Side-chain replacements in a minibinder against an AsnC family regulator

The target is an AsnC family transcriptional regulator from Alphaproteobacteria, possibly a single domain of it: MIDESDKKILDLLQRDGRLTNAEIADRVGLSVSAAHRRVKQLEAEGVITGYSAKVDRSAAGLNVLAYIFVKLDFHTEEHLAIFEKQVNLIDEVVSCSAISGAAGDYILQVVARDMDAFAEVALKKLVRLPGVKDSSSNFVLSTMKQSAGWPLSI

The starting design is a 94-residue minibinder: GPDRVNYSRSPEELVLKLADGTKELHLRAYDDGRLDFHAVVFDREYGVRQTLNRTVHRDSALRVAQARALFAILFGGNEEAEKQFNEFFDDFVS

Here is the predicted structure of the unmutated complex.
């Protein structure tokens, strides 16, 4: 169970994963040993799933970003498992979620270095995934808000 | 033939359709400097319909270049399609 101190710790770590236990303790109002213990428990319980660097996409040369809605023509569990396995092998697909509604069965987030590389993924690799009937590629114009992590105080 | 392009064109809109039904392009220009780029591609080998949607702002050199690249990927080598696209799109960016 996440208490209010745990929420503050998680909020801090979602914004800066390199904070020391002393820095966390100071900001949350705990002893260093209490902050350490709480962080270790959050890790052990799987509430904290990992740490990673955030990378600016443009600085990395990934100049194309699109959301692709994919609709399948069949939905047996076996066919969905094959689709999901194969899509996970495509490095340019950085996110894939099953969704409800009329827009499609999956929404994918795809990055590419340039338009030619994007076309290889979208017009060739994705088309060849089992069961694909339709796709709709929607290029990102701009990003107005970047995620700062999950909002734990709502 | 199969490379034949049917088109309709006005100052604000271009529609290109390959006669074989495999590719369509719909461009709509707006007074505020935006252009909607909507392409439909049908892959006959896999039976998959794909749409590609992009908004282009005439003041964005990157987005203009990406729209030209996408057009070339879809319609490159088709002289009629290239003529109609270039006349419409060059006017849009000018």
């Amino acid at each position: 169970m996440i208490d209010e101190s745990d929420k503050k710790i998680l909020d801090l770590l979602q914004r800066d994963g390199r904070l020391t236990n002393a820095e966390i303790a100071d900001r949350v109002g705990l002893s260093v040993s209490a902050a350490h213990r709480r962080v270790k428990q959050l890790e052990a319980e799987g509430v904290i799933t990992g740490y990673s660097a955030k990378v600016d996409r443009s600085a990395a040369g990934l100049n194309v970003l699109a959301y692709i809605f994919v609709k399948l023509d069949f939905h047996t569990e076996e066919h969905l498992a094959i689709f999901e396995k194969q899509v996970n092998l495509i490095d340019e697909v950085v996110s894939c979620s099953a969704i409800s509604g009329a827009a499609g069965d999956y929404i994918l987030q795809v990055v590419a270095r340039d338009m030619d590389a994007f076309a290889e993924v979208a017009l060739k690799k994705l088309v060849r995934l089992p069961g694909v009937k339709d796709s709709s590629s929607n290029f990102v114009l701009s990003t107005m808000k970047q995620s700062a992590g999950w909002p734990l105080s709502i | 033939g199969p490379d034949r392009v049917n088109y309709s064109r006005s100052p604000e809109e271009l529609v290109l359709k390959l006669a074989d039904g495999t590719k369509e392009l719909h461009l709509r220009a707006y007074d505020d400097g935006r252009l909607d780029f909507h392409a439909v591609v049908f892959d006959r080998e896999y039976g998959v319909r794909q749409t590609l949607n992009r908004t282009v702002h005439r003041d964005s050199a990157l987005r203009v270049a990406q729209a030209r690249a996408l057009f070339a990927i879809l319609f490159g080598g088709n002289e009629e399609a290239e003529k109609q696209f270039n006349e419409f799109f060059d006017d849009f960016v000018s």

All structures and effects on binding described here come from a computer model, not from measurement. The binder's fifth strand pairs, backbone to backbone, with the target strand running from Lys133 to Phe139. Side chains on and near this binder strand reach the target's Leu123 and Val127, while the binder's first helix lies across target residues Met115, Asp116 and Ala119. Each mutant is compared with the parent, meaning the best design so far.

Given A69L and L70E, the model expects greatly diminished binding. In the parent's helix, Ala69 and Leu70 both rest on the target's Met115, and Leu70 also meets its Phe139. The mutant cannot be placed reliably, so its contacts are unknown. A carboxylate against two nonpolar side chains is a plausible cause, though the larger residue at 69 may contribute.

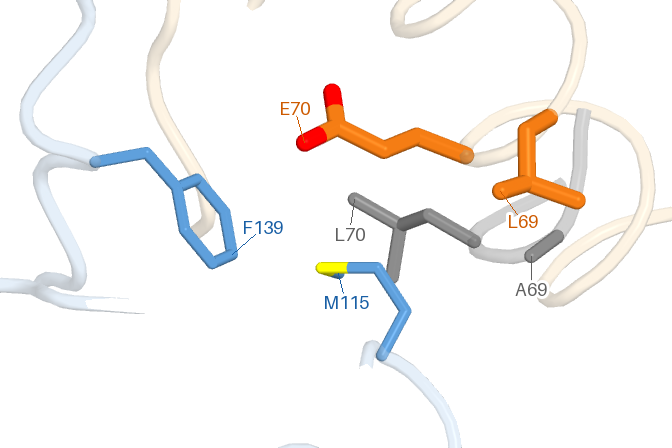
A69L and L70E beside target Met115 and Phe139, with old side chains in gray, new ones in orange and target residues in blue. The close-ups each come from a single predicted structure, whose polar contacts are dashed; some don't hold up in repeat predictions, and the text doesn't count them.

For the Q66M and A69L mutant, predicted affinity falls sharply, and no dependable complex emerges. The binder's Gln66 normally hydrogen bonds to the backbone of target Asn63, a role methionine cannot fill. That loss, extra bulk beside target Met115, or both could be responsible.

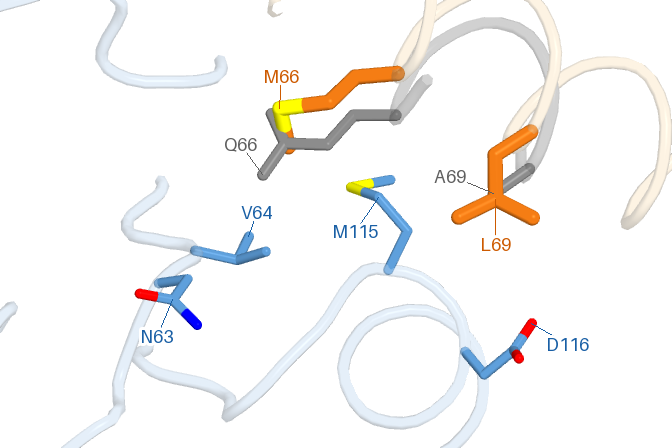
Q66M and A69L near target Asn63, Val64, Met115 and Asp116.

Introduce R49F and L70K, and what you get is a steep decline in predicted binding, with the docking left uncertain. Binder Arg49 holds target Lys133 and Ser135 through its backbone, which phenylalanine could in principle also do. Suspicion therefore leans toward Lys70, which would bring a charge to the target's Met115 and Phe139.

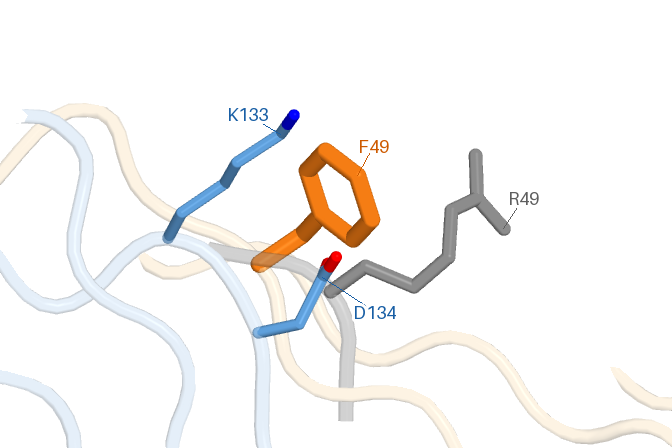
R49F beside target Lys133 and Asp134.

With N53I and L70T, the model expects much weaker binding and settles on no clear arrangement. Besides pairing through its backbone, binder Asn53 hydrogen bonds to target Ser136 and Asn138. Isoleucine's side chain offers those residues no polar partner, and threonine at 70 probably covers less nonpolar surface than leucine.

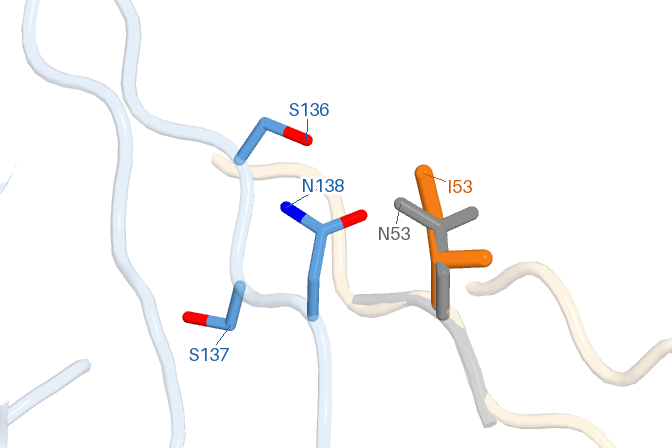
N53I across from target Ser136, Ser137 and Asn138.

For L52K with Q66N, computed affinity drops far below the parent's. Binder Leu52 sits among target Leu123, Ser137 and Phe139, a largely hydrophobic spot where a lysine would be costly to bury. Asparagine at 66 may also be too short to reach the backbone of target Asn63. Without a trustworthy structure, both ideas remain inferences.

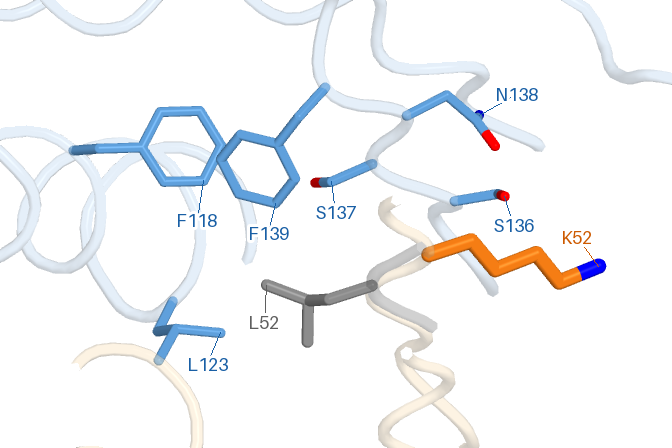
L52K, laid onto the parent's pose, among target residues including Phe118, Leu123 and Phe139.

Introduce V48Y and A69W, and predicted binding declines heavily. The binder's Val48 fits against target Val127 and Val132, and its Ala69 against target Met115. Both replacements put large rings where compact side chains sat, so crowding may be why the model finds no convincing fit.

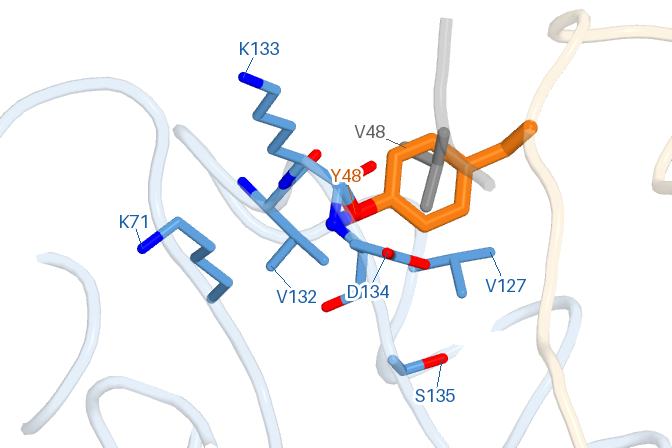
V48Y near target residues including Val127, Val132 and Lys133.

Given G47D and V48W, the model expects far poorer binding and cannot position the binder with any certainty. Binder Gly47 only grazes target Lys133. Aspartate might attract that lysine, but it also restricts the backbone more than glycine does, and tryptophan may be too large for the space by the two target valines.

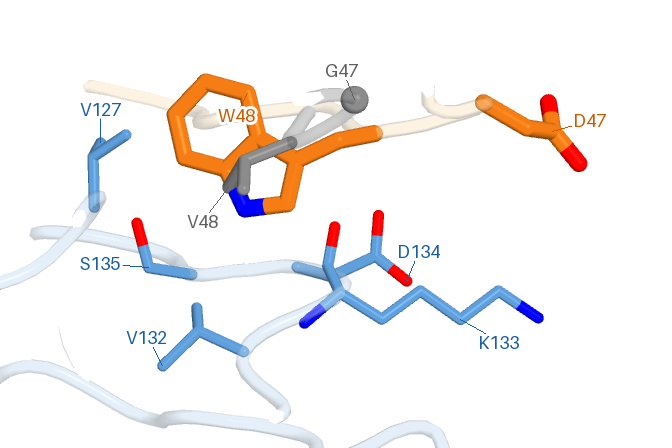
G47D and V48W, laid onto the parent's pose, near target Val127, Val132 and Lys133.

For the I73L and L74R mutant, predicted affinity falls a long way, again without a reliable complex. Binder Ile73 lies against target Met115, Asp116 and Ala119, while Leu74 just brushes the target's Leu123. Leucine keeps the hydrophobicity at 73 but alters the shape, and arginine adds charge near a nonpolar surface. Either could upset the seating of the helix.

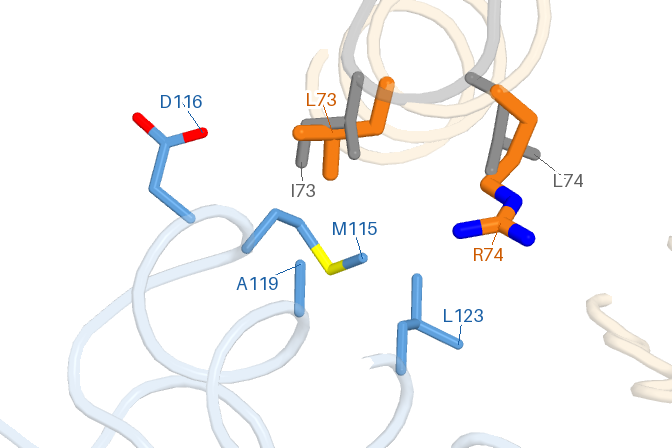
I73L and L74R facing target Met115, Asp116, Ala119 and Leu123.

Make V48A and I73S, and the result is a large decline in modelled binding. Binder Ala48 still touches both target valines, while Ser73 trades isoleucine's broad contact for a hydrogen bond to target Asp116. Elsewhere, binder Val41 and Arg63 gain packing, but Tyr46, Leu52 and Asn53 lose their respective links to target Val127, Leu123 and Phe139. A new hydrogen bond apparently does not repay the lost nonpolar bulk.

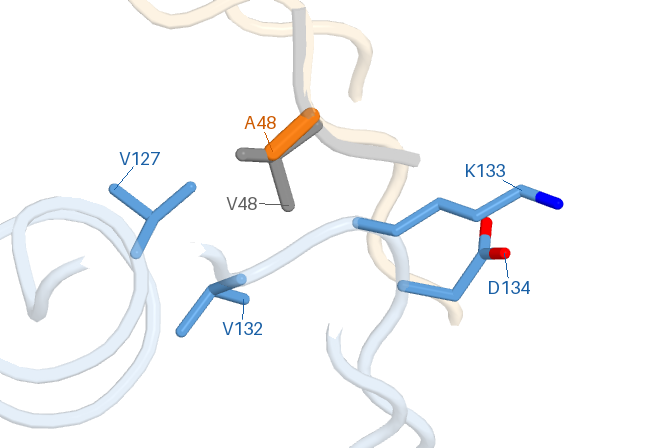
V48A beside target Val127, Val132, Lys133 and Asp134.

Given L62E and R63Q, the model expects improved binding, and this mutant becomes the parent. Binder Leu62 has no lasting contact with the target, and Glu62 only skims the target's Asn63. Binder Gln63 gives up arginine's hydrogen bond to the backbone of target Leu141, keeping just a light touch. These contacts do not explain the gain, and neither replacement can be credited alone.

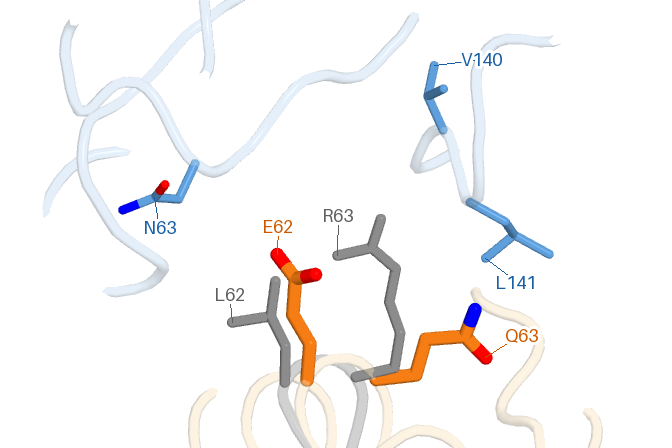
L62E and R63Q near target Asn63, Val140 and Leu141.

For R54A with L70F, predicted affinity falls relative to the new parent. Binder Ala54 still meets target Phe139, but Phe70 loses that residue and keeps only the target's Met115. Binder Leu52 also comes away from target Leu123, although new hydrogen bonds form along the paired strands. The rigid ring may fit less well than leucine, or the shorter side chain at 54 may cover less of the target.

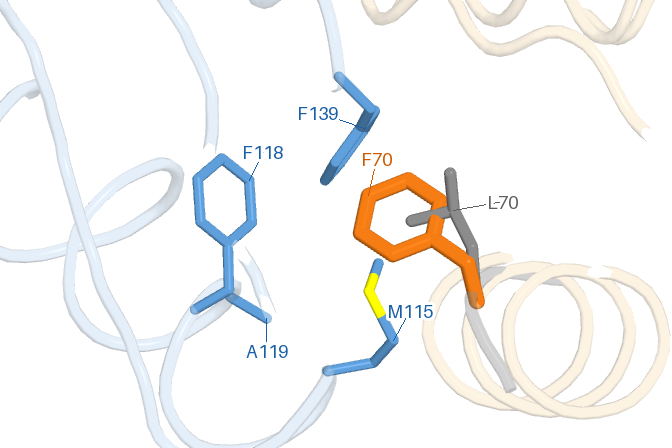
L70F beside target Met115, Phe118, Ala119 and Phe139.

Introduce L52F and Q63H, and what you get is an improvement in predicted binding, so both are carried forward. Binder Phe52 keeps leucine's contacts with target Leu123, Ser137 and Phe139 and extends to Phe118 and Ala122, suggesting that the ring fills a hydrophobic hollow more completely. Binder His63 now rests against target Leu141, and on the target's Leu123, binder Leu74 takes over from Gln50. Both replacements add contact, so either or both may supply the benefit.

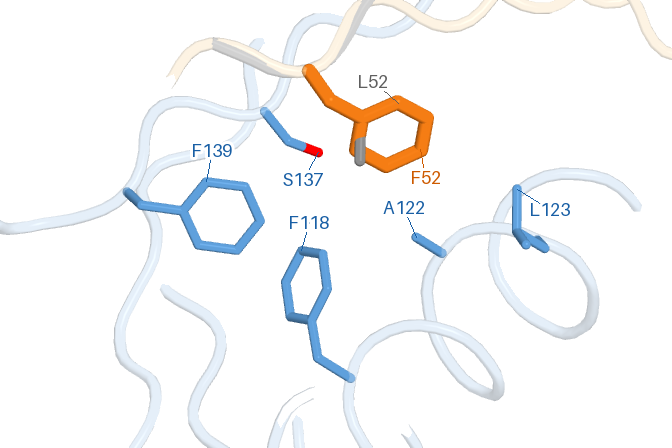
L52F among target Phe118, Ala122, Leu123, Ser137 and Phe139.

With T55W and I73E, the model expects severely diminished binding. The binder docks differently: position 55 leaves target Leu141, and Trp55 instead hydrogen bonds to the backbone of target Val127 and Lys133. Binder Glu73 finds no stable partner. Repulsion from the target's Asp116 may help dislodge the helix, though the bulky tryptophan could also drive the move.

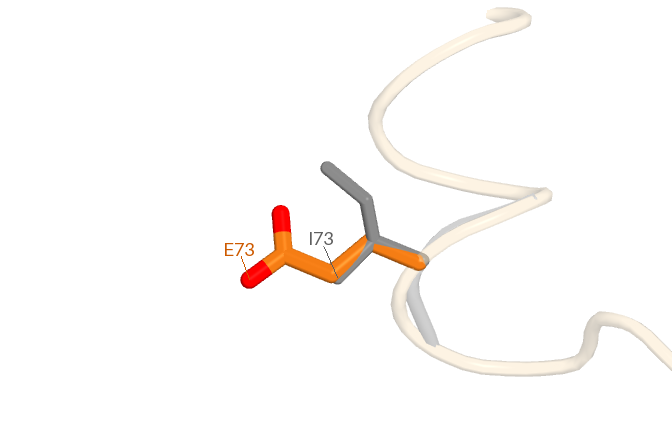
I73E, with the parent laid onto the new pose and no target residue near enough to draw.

For the Q50D and F52D mutant, computed affinity plunges and no credible complex remains. In the parent, Gln50 hydrogen bonds to the backbone of target Ala122 and leans on the target's Val127. Aspartate is shorter and lacks glutamine's amide donor, and at 52 it would put a charge in the hollow that the ring filled.

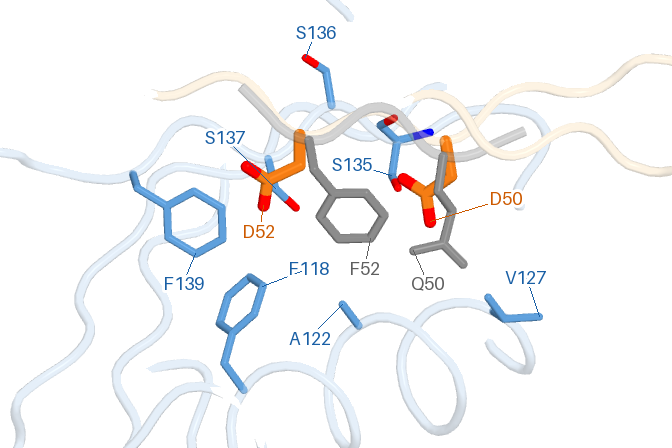
Q50D and F52D, laid onto the parent's pose, near target Phe118, Ala122, Val127 and Phe139.

Bring in D43P and F52V, and predicted binding declines steeply. Of the ring's partners on the target, binder Val52 retains only Phe139, which suggests that a hydrophobic residue here also needs reach. Binder Pro43 loses aspartate's contact with target Val127 and may distort its own strand. The binder's Gln50 also loses its bond to target Ala122, and its Leu74 leaves target Leu123.

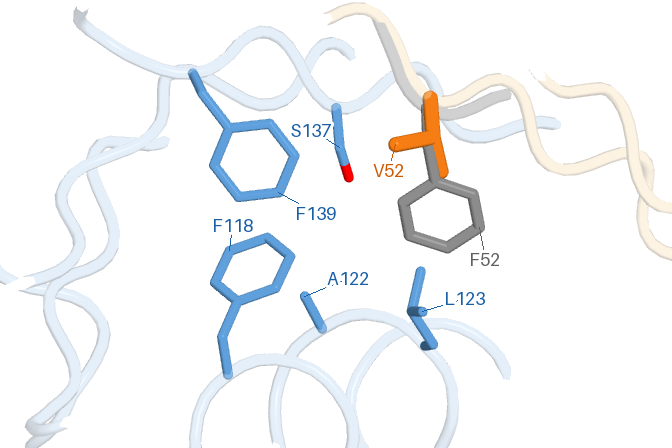
F52V among target Phe118, Ala122, Leu123, Ser137 and Phe139.

Given D43L and A69L, the model expects diminished binding. Binder Leu43 reaches target Leu123 as well as Val127, and Leu69 stays on the target's Met115. However, binder Gln50, Gln66 and Leu74 lose their respective links to target Val127, Asn63 and Leu123. The leucines can evidently be accommodated, but perhaps only by displacing their neighbours.

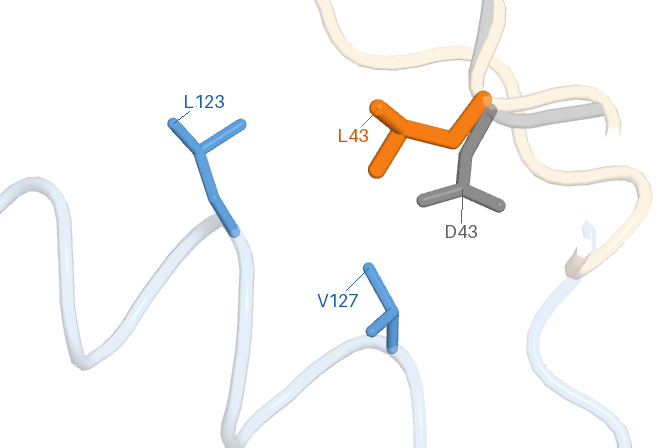
D43L beside target Leu123 and Val127.

The best design carries L52F, L62E and R63H (reached by way of glutamine) and is predicted to bind far better than the starting design: GPDRVNYSRSPEELVLKLADGTKELHLRAYDDGRLDFHAVVFDREYGVRQTFNRTVHRDSAEHVAQARALFAILFGGNEEAEKQFNEFFDDFVS

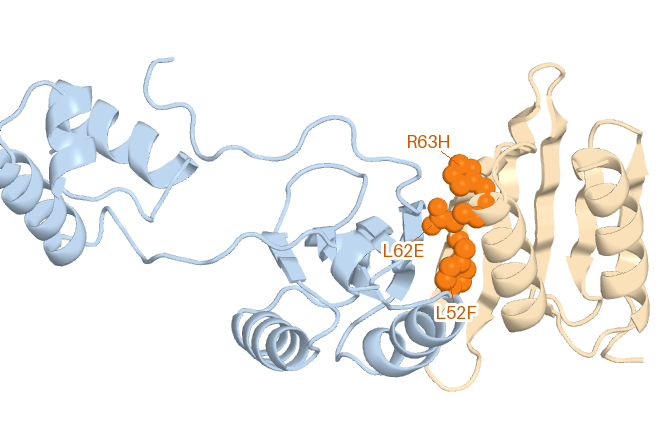
The final complex, with the target in pale blue, the binder in pale orange and the side chains that differ from the start as orange spheres.

Against this target, the predictions favor a paired strand flanked by closely fitted nonpolar side chains. Binder residues 49, 51 and 53 supply the backbone pairing, and the amides of Gln50, Asn53 and Gln66 add hydrogen bonds. Position 52 does best with a large hydrophobic residue, with phenylalanine reaching the target's Phe118 and Ala122. The favored binder also keeps a mid-sized Val48 against the target valines, and a small Ala69 with aliphatic Leu70 and Ile73 around target Met115. At the rim, it accepts polar Glu62 and His63, the latter against target Leu141.

The predictions disfavor designs that put charge at binder positions 52, 70, 73 or 74, shrink 48, 52 or 73, enlarge 48 or 69, or place proline at 43. Because every mutant carries two replacements, these preferences are inferred from pairs, and they are firmest where several mutants agree, as in keeping 52 and 70 nonpolar.